# An antibody Fv against a Bacillaceae BIG2 domain

The surface this antibody covers, on a BIG2 domain-containing protein from Bacillaceae, consists mostly of β-strands and their connecting loops. It offers exposed backbone, nonpolar side chains and a polar patch with two adjacent aspartates.

Target sequence: MLSEEYAMLEVGESKIIQAQLKSDWVENDAKFIWESKDQENLTITPMDDSSITIKAIKPGVTHIQVKEQLSGKTKEMKIRVVEK

Starting Fv: VH: QVQLVQSGAEVKKPGSSVKVSCKASGGSFRNSIISWVRQAPGQGLEWMGWILVITDLTNYAQKFQGRVIITADESSNTAYMELNSLKSEDTAVYYCAKKDVGKPGNKATGRKYKSDIWGQGTMVTVSS VL: DIVLTQTPLSLPVSLGDQASISCRSSQSLLDSFGSKYLHWYLQKPGQSPKLLIYKVSNRFSGVPDRFSGSGSGTDFTLKISRVEAEDLGVYFCSQTNPLQPTTFGAGTKLELK

Here is the predicted structure of the unmutated complex.
């Protein structure tokens, strides 16, 4: 589960994106693997185990994929970057 | 060894502004979050906001929205907190704290909690 | 904002006692991200706060194993199995979910009887 499934950003704008693993236990070392589908449009900065910050670089439409390592489940988020 | 050294104590009049500095030595300043937390005499901790240095993304507590400006200067490895329109209730020790984040790129993997370093605190006294 | 309520506010002990400190959140932290953003700090007199326990139950580097954290949902506990003199001070719980304003509990003063 992602905190958002779609975002629109202006070039230079940053946004926090958070993944959630549904779990009923207290300790969890869930590992998320994040990837920008178009490395020229966005950069990703890992903030913690479950959160990243994305920064818009170039106009266009791109996607971010998150994969939960143990289950292999993936989600994608669509990002539209517009000129300022 | 990572250290945060803050600017010295200040005495200010109501209605003025204060700008506290927080200089990091050791470790990566660029790949970090710098948080600002204050503590009034005899009171608990109150979060003011943070900055993600690499992106300049800031997040401010609602109480301080419009009065606080948090900035970072990578060339000097120094973060700043400016608080405007000071009131006597703003008398407190102001702390900066640093937490590491990952390097920017097109891929990212979650990382374990790695660091949590606090500055020595800066006393700001607001009195007429 | 998520309000963190600590009890007790003052905890007088003798050295060697077990101590237990409670932190209750106004919202379930599990609904956001399974309580991974709940932490404990110790502030000794005249010092900056120092991290003790992160993500509910993980001891930070250099923290003795007499400290343990537990809890889920809205109820969290810090335990000290045998209080030593260097453990005296004020303990704060904190939540730091980056999608939320960071908040702190009011603190619990651990002090000698």
């Amino acid at each position: 589960m992602l905190s958002e499934e779609y975002a629109m950003l202006e070039v230079g704008e940053s946004k926090i994106i958070q993944a959630q693993l549904k779990s009923d236990w207290v300790e969890n070392d869930a590992k998320f693997i994040w990837e920008s589908k178009d490395q020229e449009n966005l950069t990703i900065t890992p903030m913690d185990d479950s959160s990243i910050t994305i920064k818009a670089i170039k106009p266009g439409v791109t996607h971010i994929q998150v994969k939960e390592q143990l289950s292999g489940k993936t989600k994608e988020m669509k990002i539209r970057v517009v000129e300022k | 060894q990572v250290q945060l050294v803050q600017s010295g104590a200040e005495v200010k009049k109501p209605g003025s502004s204060v700008k506290v500095s927080c200089k990091a030595s050791g470790g990566s300043f660029r790949n970090s979050i710098i948080s600002w937390v204050r503590q009034a005499p005899g009171q608990g901790l109150e979060w003011m906001g943070w900055i993600l240095v690499i992106t300049d993304l800031t997040n401010y507590a609602q109480k301080f929205q419009g009065r606080v400006i948090i900035t970072a200067d990578e060339s000097s490895n120094t973060a700043y907190m400016e608080l405007n329109s000071l009131k006597s209730e703003d008398t407190a020790v102001y702390y900066c704290a640093k937490k590491d984040v990952g390097k920017p790129g097109n891929k990212a993997t979650g990382r374990k909690y790695k660091s949590d370093i606090w500055g020595q605190g800066t006393m700001v006294t607001v009195s007429s | 904002d998520i309000v963190l309520t600590q009890t007790p506010l003052s905890l007088p002990v003798s050295l060697g006692d077990q101590a237990s400190i409670s932190c209750r959140s106004s919202q379930s932290l599990l609904d956001s991200f399974g309580s991974k953003y709940l932490h404990w700090y110790l502030q000794k007199p005249g010092q900056s706060p120092k991290l003790l326990i992160y993500k509910v139950s993980n001891r930070f580097s250099g923290v003795p194993d007499r400290f343990s954290g537990s809890g889920s949902g809205t109820d969290f506990t810090l335990k000290i199995s045998r209080v030593e003199a260097e453990d005296l001070g004020v303990y704060f719980c904190s939540q730091t979910n980056p999608l939320q304003p960071t908040t702190f509990g009011a603190g619990t003063k651990l002090e000698l009887k």

Numbering is sequential along each chain. Antibody residues are labelled heavy or light, and all others belong to the target. Every structure and binding effect here, however plausible, is computed rather than measured.

At the outset, CDR-H3 makes backbone hydrogen bonds with target Phe32, Trp34, Ser36, Ile44 and Pro46. CDR-H2 and CDR-L3 meet over Ile16, while CDR-L1 and CDR-L2 face Asp48 and Asp49, respectively. Each mutant derives from the parent, the best design so far.

## Mutant 1

With heavy isoleucine 54 to methionine, heavy glycine 102 to histidine, light tyrosine 37 to tryptophan and light valine 56 to threonine, binding is expected to fall far below the parent's. No reliable pose emerges. In the parent, heavy Gly102 bonds to the Pro46 backbone, and light Tyr37 to Gln18, Asp48 and Ser51. Extra bulk could disturb either site.

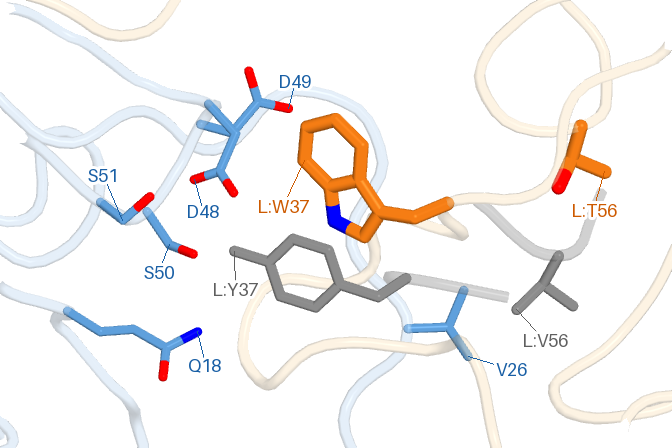
Light tyrosine 37 to tryptophan and light valine 56 to threonine, with Gln18, Asp48 and Ser51 (old side chains gray, new orange, target blue). Dashes in these pictures mark polar contacts in a single prediction; a bond that most other predictions lack is treated as absent in the text.

## Mutant 2

Predicted binding under heavy arginine 111 to valine is improved. The arginine's backbone hydrogen bond with Asp49 gives way to valine packing against Pro46, Met47 and Asp48, suggesting that a compact nonpolar group suits this stretch. Light Lys55 gains a salt bridge to Asp29, while heavy Gly110 loses its bond to Phe32. This mutant becomes the parent.

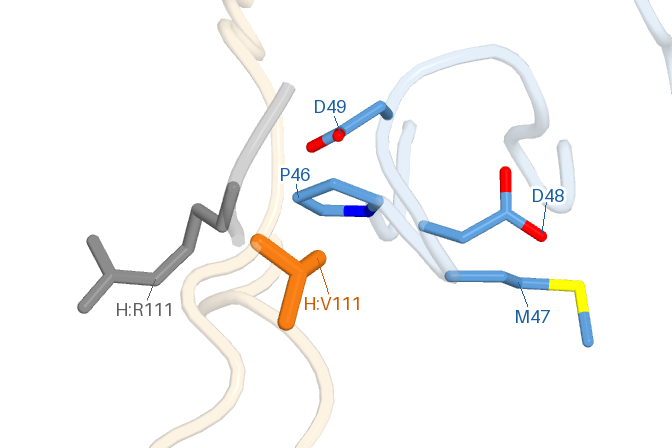
Heavy arginine 111 to valine, with target Pro46 through Asp49.

## Mutant 3

Once heavy proline 104 to tyrosine is introduced, the modelled interaction weakens greatly. Proline only grazes Ile44 and Thr45. Tyrosine rests against Thr43, but heavy Val111 loses Met47. Proline's rigidity may shape the loop for its neighbors.

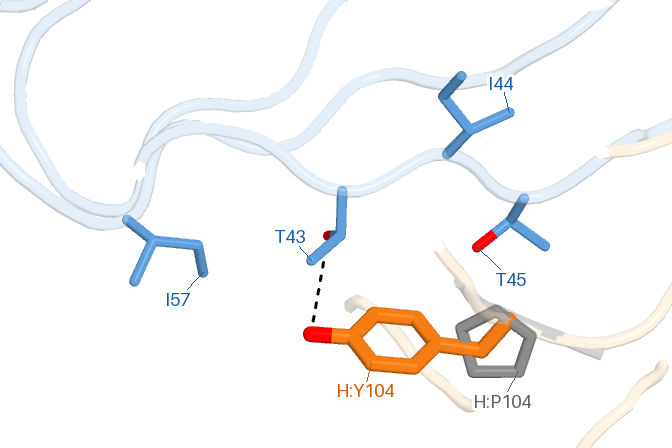
Heavy proline 104 to tyrosine, with target Thr43, Ile44 and Thr45.

## Mutant 4

With light aspartate 31 to glutamate, light lysine 36 to serine, light tyrosine 37 to leucine and light asparagine 97 to aspartate, binding is expected to decrease. The lysine's hold on Val26 disappears, as do the tyrosine's hydrogen bonds, and leucine scarcely reaches Asp48. Light Asp97 still bonds to Gln18, so those losses are likelier causes.

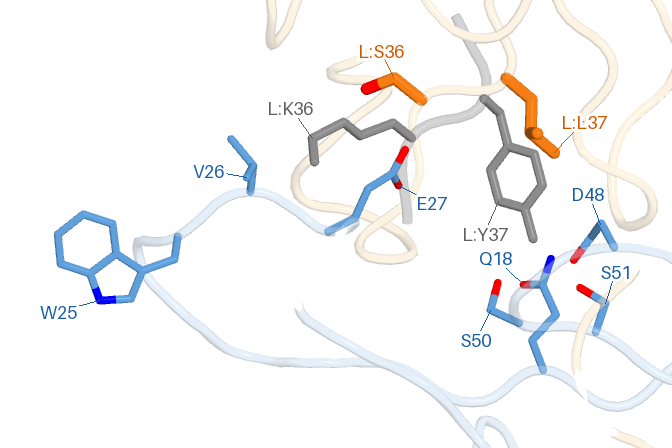
Light tyrosine 37 to leucine and light lysine 36 to serine, with target Gln18, Val26 and Asp48.

## Mutant 5

Under heavy lysine 107 to methionine, light leucine 30 to lysine, light lysine 36 to tryptophan and light tyrosine 37 to asparagine, predicted binding is severely impaired. The replaced residues include the partners of Glu35, Val26 and Asp48, but without a dependable pose the damage cannot be located.

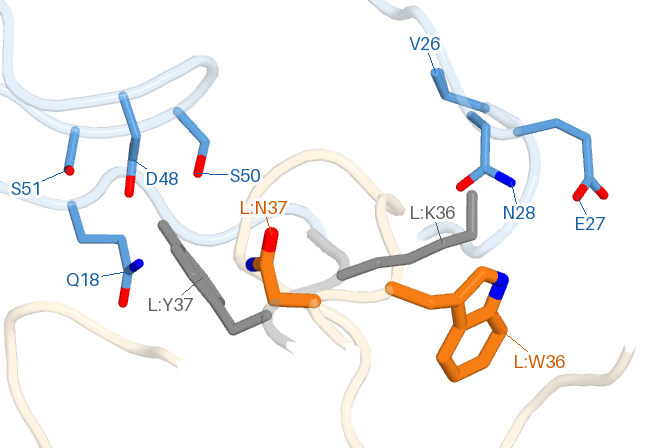
Light tyrosine 37 to asparagine and light lysine 36 to tryptophan, with target Val26 and Asp48.

## Mutant 6

Once heavy isoleucine 33 to valine, heavy valine 111 to leucine, light phenylalanine 33 to leucine and light leucine 99 to phenylalanine are introduced, the computed interaction weakens sharply. Heavy Leu111 gains backbone bonds with Asp48 and Asp49 but surrenders Pro46 and Met47. Light Phe99 adds Ser3, while heavy Trp50 loses Met47. The lost packing may outweigh the gains.

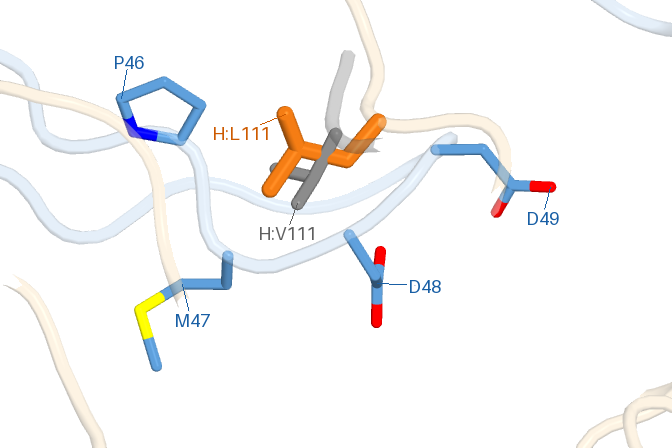
Heavy valine 111 to leucine, with target Pro46 through Asp49.

## Mutant 7

With heavy lysine 103 to aspartate, heavy threonine 109 to serine, light serine 35 to proline and light tyrosine 37 to phenylalanine, binding is expected to stay about level. Both light substitutions remove hydrogen bonds, yet phenylalanine still lies against Asp48. The ring may matter more than its hydroxyl, although new contacts elsewhere could compensate. The parent is retained.

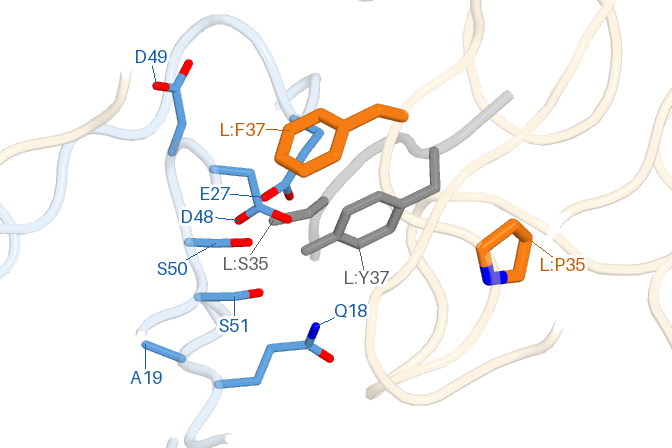
Light tyrosine 37 to phenylalanine and light serine 35 to proline, with target Asp48 and Ser50.

## Mutant 8

Under heavy leucine 52 to asparagine, light serine 32 to leucine, light serine 35 to tryptophan and light leucine 99 to histidine, predicted binding is greatly impaired. Tryptophan reaches Leu21 and Asn28, but the leucines' polar replacements loosen packing against Thr53 and Gln18. Heavy Gly102 also loses its bond to Pro46. Any of these losses could contribute.

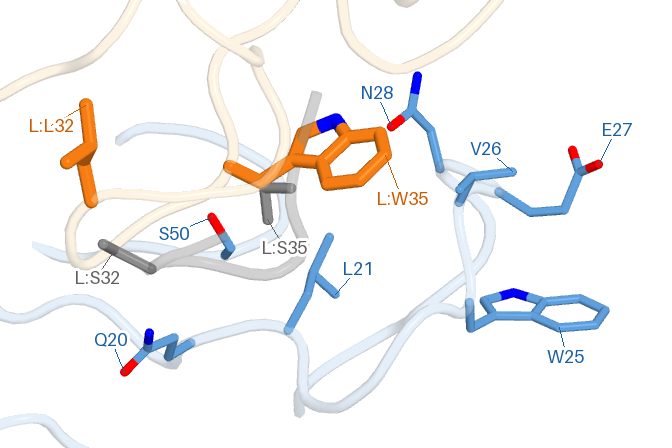
Light serine 35 to tryptophan and light serine 32 to leucine, with target Gln20, Leu21 and Asn28.

## Mutant 9

Once heavy threonine 55 to aspartate, heavy threonine 109 to glutamate, heavy glycine 110 to alanine and light serine 35 to proline are introduced, the modelled interaction strengthens. Aspartate, a good acceptor, trades threonine's contact with target Lys55 for hydrogen bonds to Ser14 and Thr53. Alanine settles against Asp49, which glycine only brushes. Glutamate maintains contact with Ile33, and proline forfeits a bond to Ser50. Aspartate and alanine are plausible contributors, though neither is isolated. This mutant becomes the parent.

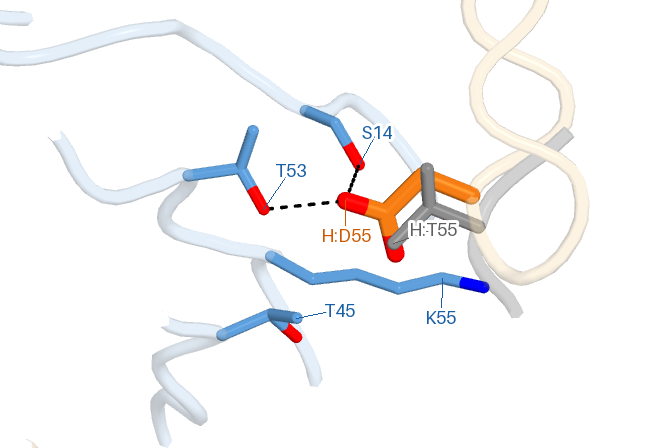
Heavy threonine 55 to aspartate, with target Ser14, Thr53 and Lys55.

## Mutant 10

With heavy glycine 102 to serine, heavy glycine 105 to isoleucine, light leucine 30 to valine and light asparagine 97 to tyrosine, binding is expected to drop steeply. The pose becomes uncertain. The parent's glycines bond to the backbone of Pro46 and Ile44, an approach that side chains might obstruct. The asparagine's bond to Gln18 is also at risk.

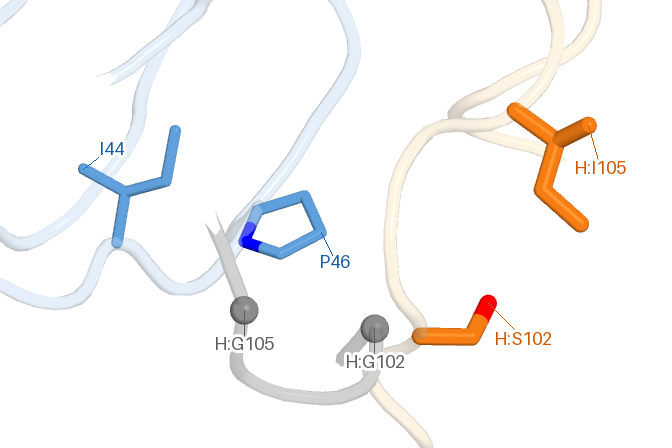
Heavy glycine 102 to serine and heavy glycine 105 to isoleucine, overlaid on the parent's pose, with target Ile44 and Pro46.

## Mutant 11

Predicted binding under heavy proline 104 to tyrosine, now in the newer parent, is impaired. Tyrosine lies against Thr43 and Thr45, but heavy Ala108 loses its packing with Trp34, and heavy Ala110 with Asp49. A local gain again accompanies losses along the loop, consistent with a structural role for proline.

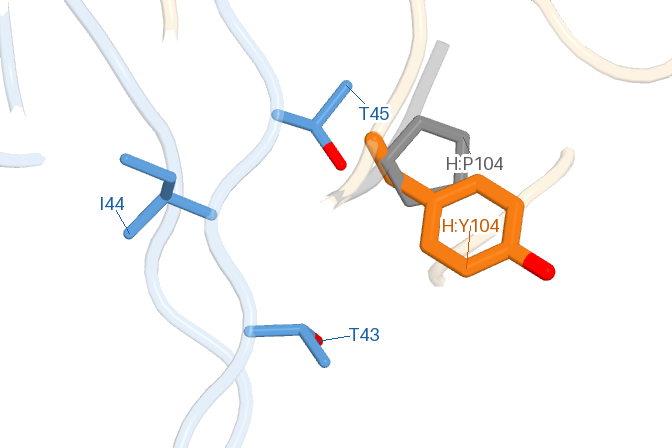
Heavy proline 104 to tyrosine, with target Thr43 through Thr45.

## Mutant 12

Once heavy leucine 52 to phenylalanine, heavy glycine 105 to glutamine, heavy glutamate 109 to leucine and light proline 98 to glycine are introduced, the computed interaction weakens greatly. The original residues engage Thr53, Ile44, Ile33 and Ile16, respectively. No trustworthy pose remains, so crowding at the glycine position is only one possibility.

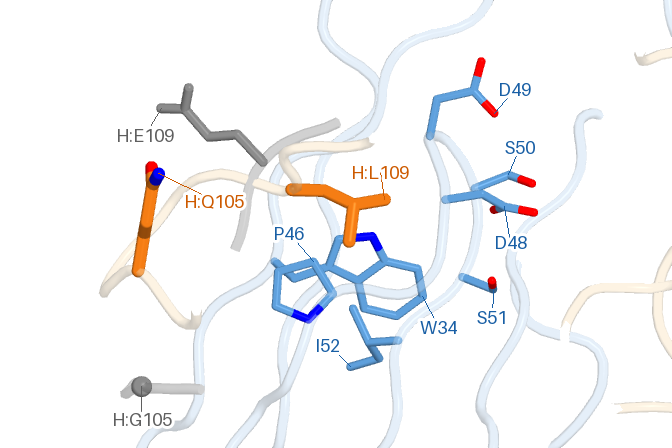
Heavy glutamate 109 to leucine and heavy glycine 105 to glutamine, with target Trp34, Pro46 and Asp48.

## Mutant 13

With heavy leucine 57 to phenylalanine, binding is expected to remain roughly unchanged. The ring keeps Ile16 and adds Ser14 and Thr53, but heavy Asp55 loses its hold on Ser14. The effects may cancel, and the parent is retained.

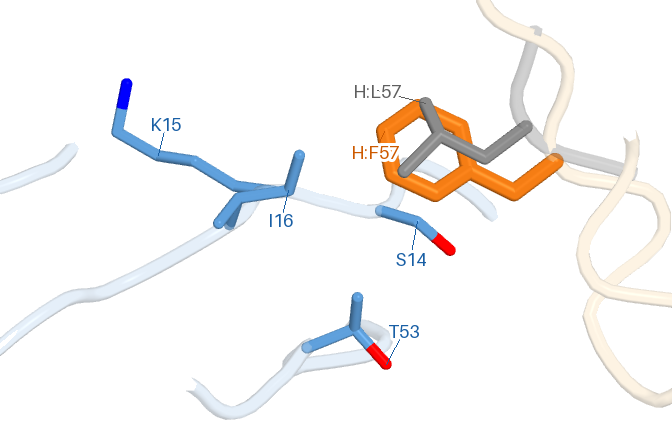
Heavy leucine 57 to phenylalanine, with target Ser14, Ile16 and Thr53.

## Mutant 14

Predicted binding under light tyrosine 37 to asparagine is impaired. The hydrogen bonds to Gln18, Asp48 and Ser51 vanish, and contact with Asp48 becomes marginal. Asparagine, though polar, appears too short to replace the ring.

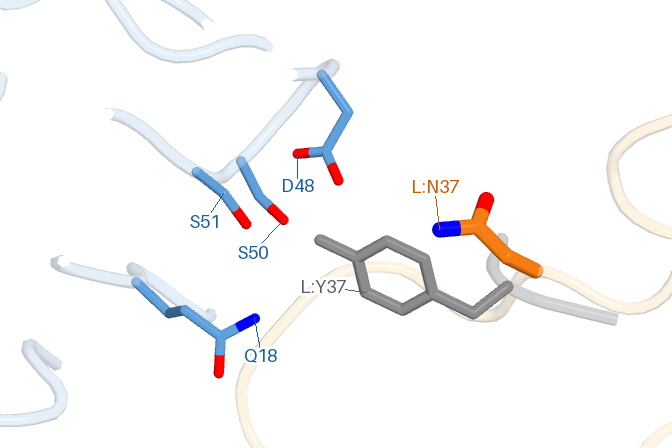
Light tyrosine 37 to asparagine, with target Gln18, Asp48 and Ser51.

## Mutant 15

Once heavy leucine 57 to glutamate, heavy glycine 105 to asparagine, light serine 32 to arginine and light tyrosine 37 to glutamate are introduced, the modelled interaction weakens severely. The antibody cannot be placed reliably. In the parent's pose, the glutamates would face nonpolar Ile16 and acidic Asp48, both plausible mismatches, and the glycine that bonds to Ile44 is also replaced.

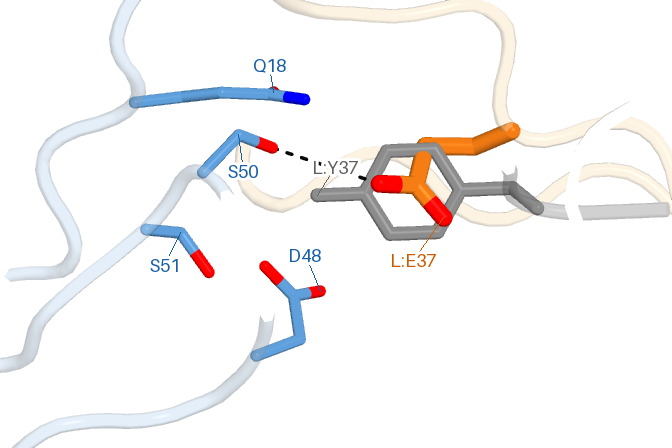
Light tyrosine 37 to glutamate, with target Gln18, Asp48 and Ser51.

## What the target asks of a binder

Mutant 9 is the best design overall, predicted to bind far better than the start, with moderate confidence in its interface. It carries heavy Asp55, Glu109, Ala110 and Val111, together with light Pro35.

Final Fv: VH: QVQLVQSGAEVKKPGSSVKVSCKASGGSFRNSIISWVRQAPGQGLEWMGWILVIDDLTNYAQKFQGRVIITADESSNTAYMELNSLKSEDTAVYYCAKKDVGKPGNKAEAVKYKSDIWGQGTMVTVSS VL: DIVLTQTPLSLPVSLGDQASISCRSSQSLLDSFGPKYLHWYLQKPGQSPKLLIYKVSNRFSGVPDRFSGSGSGTDFTLKISRVEAEDLGVYFCSQTNPLQPTTFGAGTKLELK

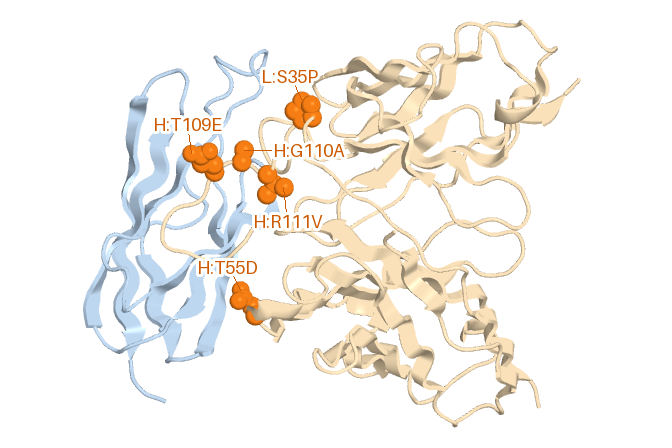
The final complex, with the target pale blue, the antibody pale orange and side chains that differ from the start as orange spheres.

The predictions favor a CDR-H3 that bonds to the target's backbone, retaining heavy Gly102, Pro104 and Gly105, with compact heavy Val111 against Pro46 and Met47. They favor nonpolar cover over Ile16 and Met47, supplied by residues such as heavy Trp50, heavy Leu57 and light Leu99. At Asp48 they favor the ring of light Tyr37, or possibly phenylalanine. Heavy Asp55 beside Ser14 and Thr53, and heavy Ala110 against Asp49, are supported only as part of a combination.

The predictions disfavor tyrosine at heavy 104 and asparagine at light 37. Combined substitutions also argue, less directly, against replacing either glycine or making the interface leucines polar. Added bulk brings no predicted benefit here when it displaces existing contacts.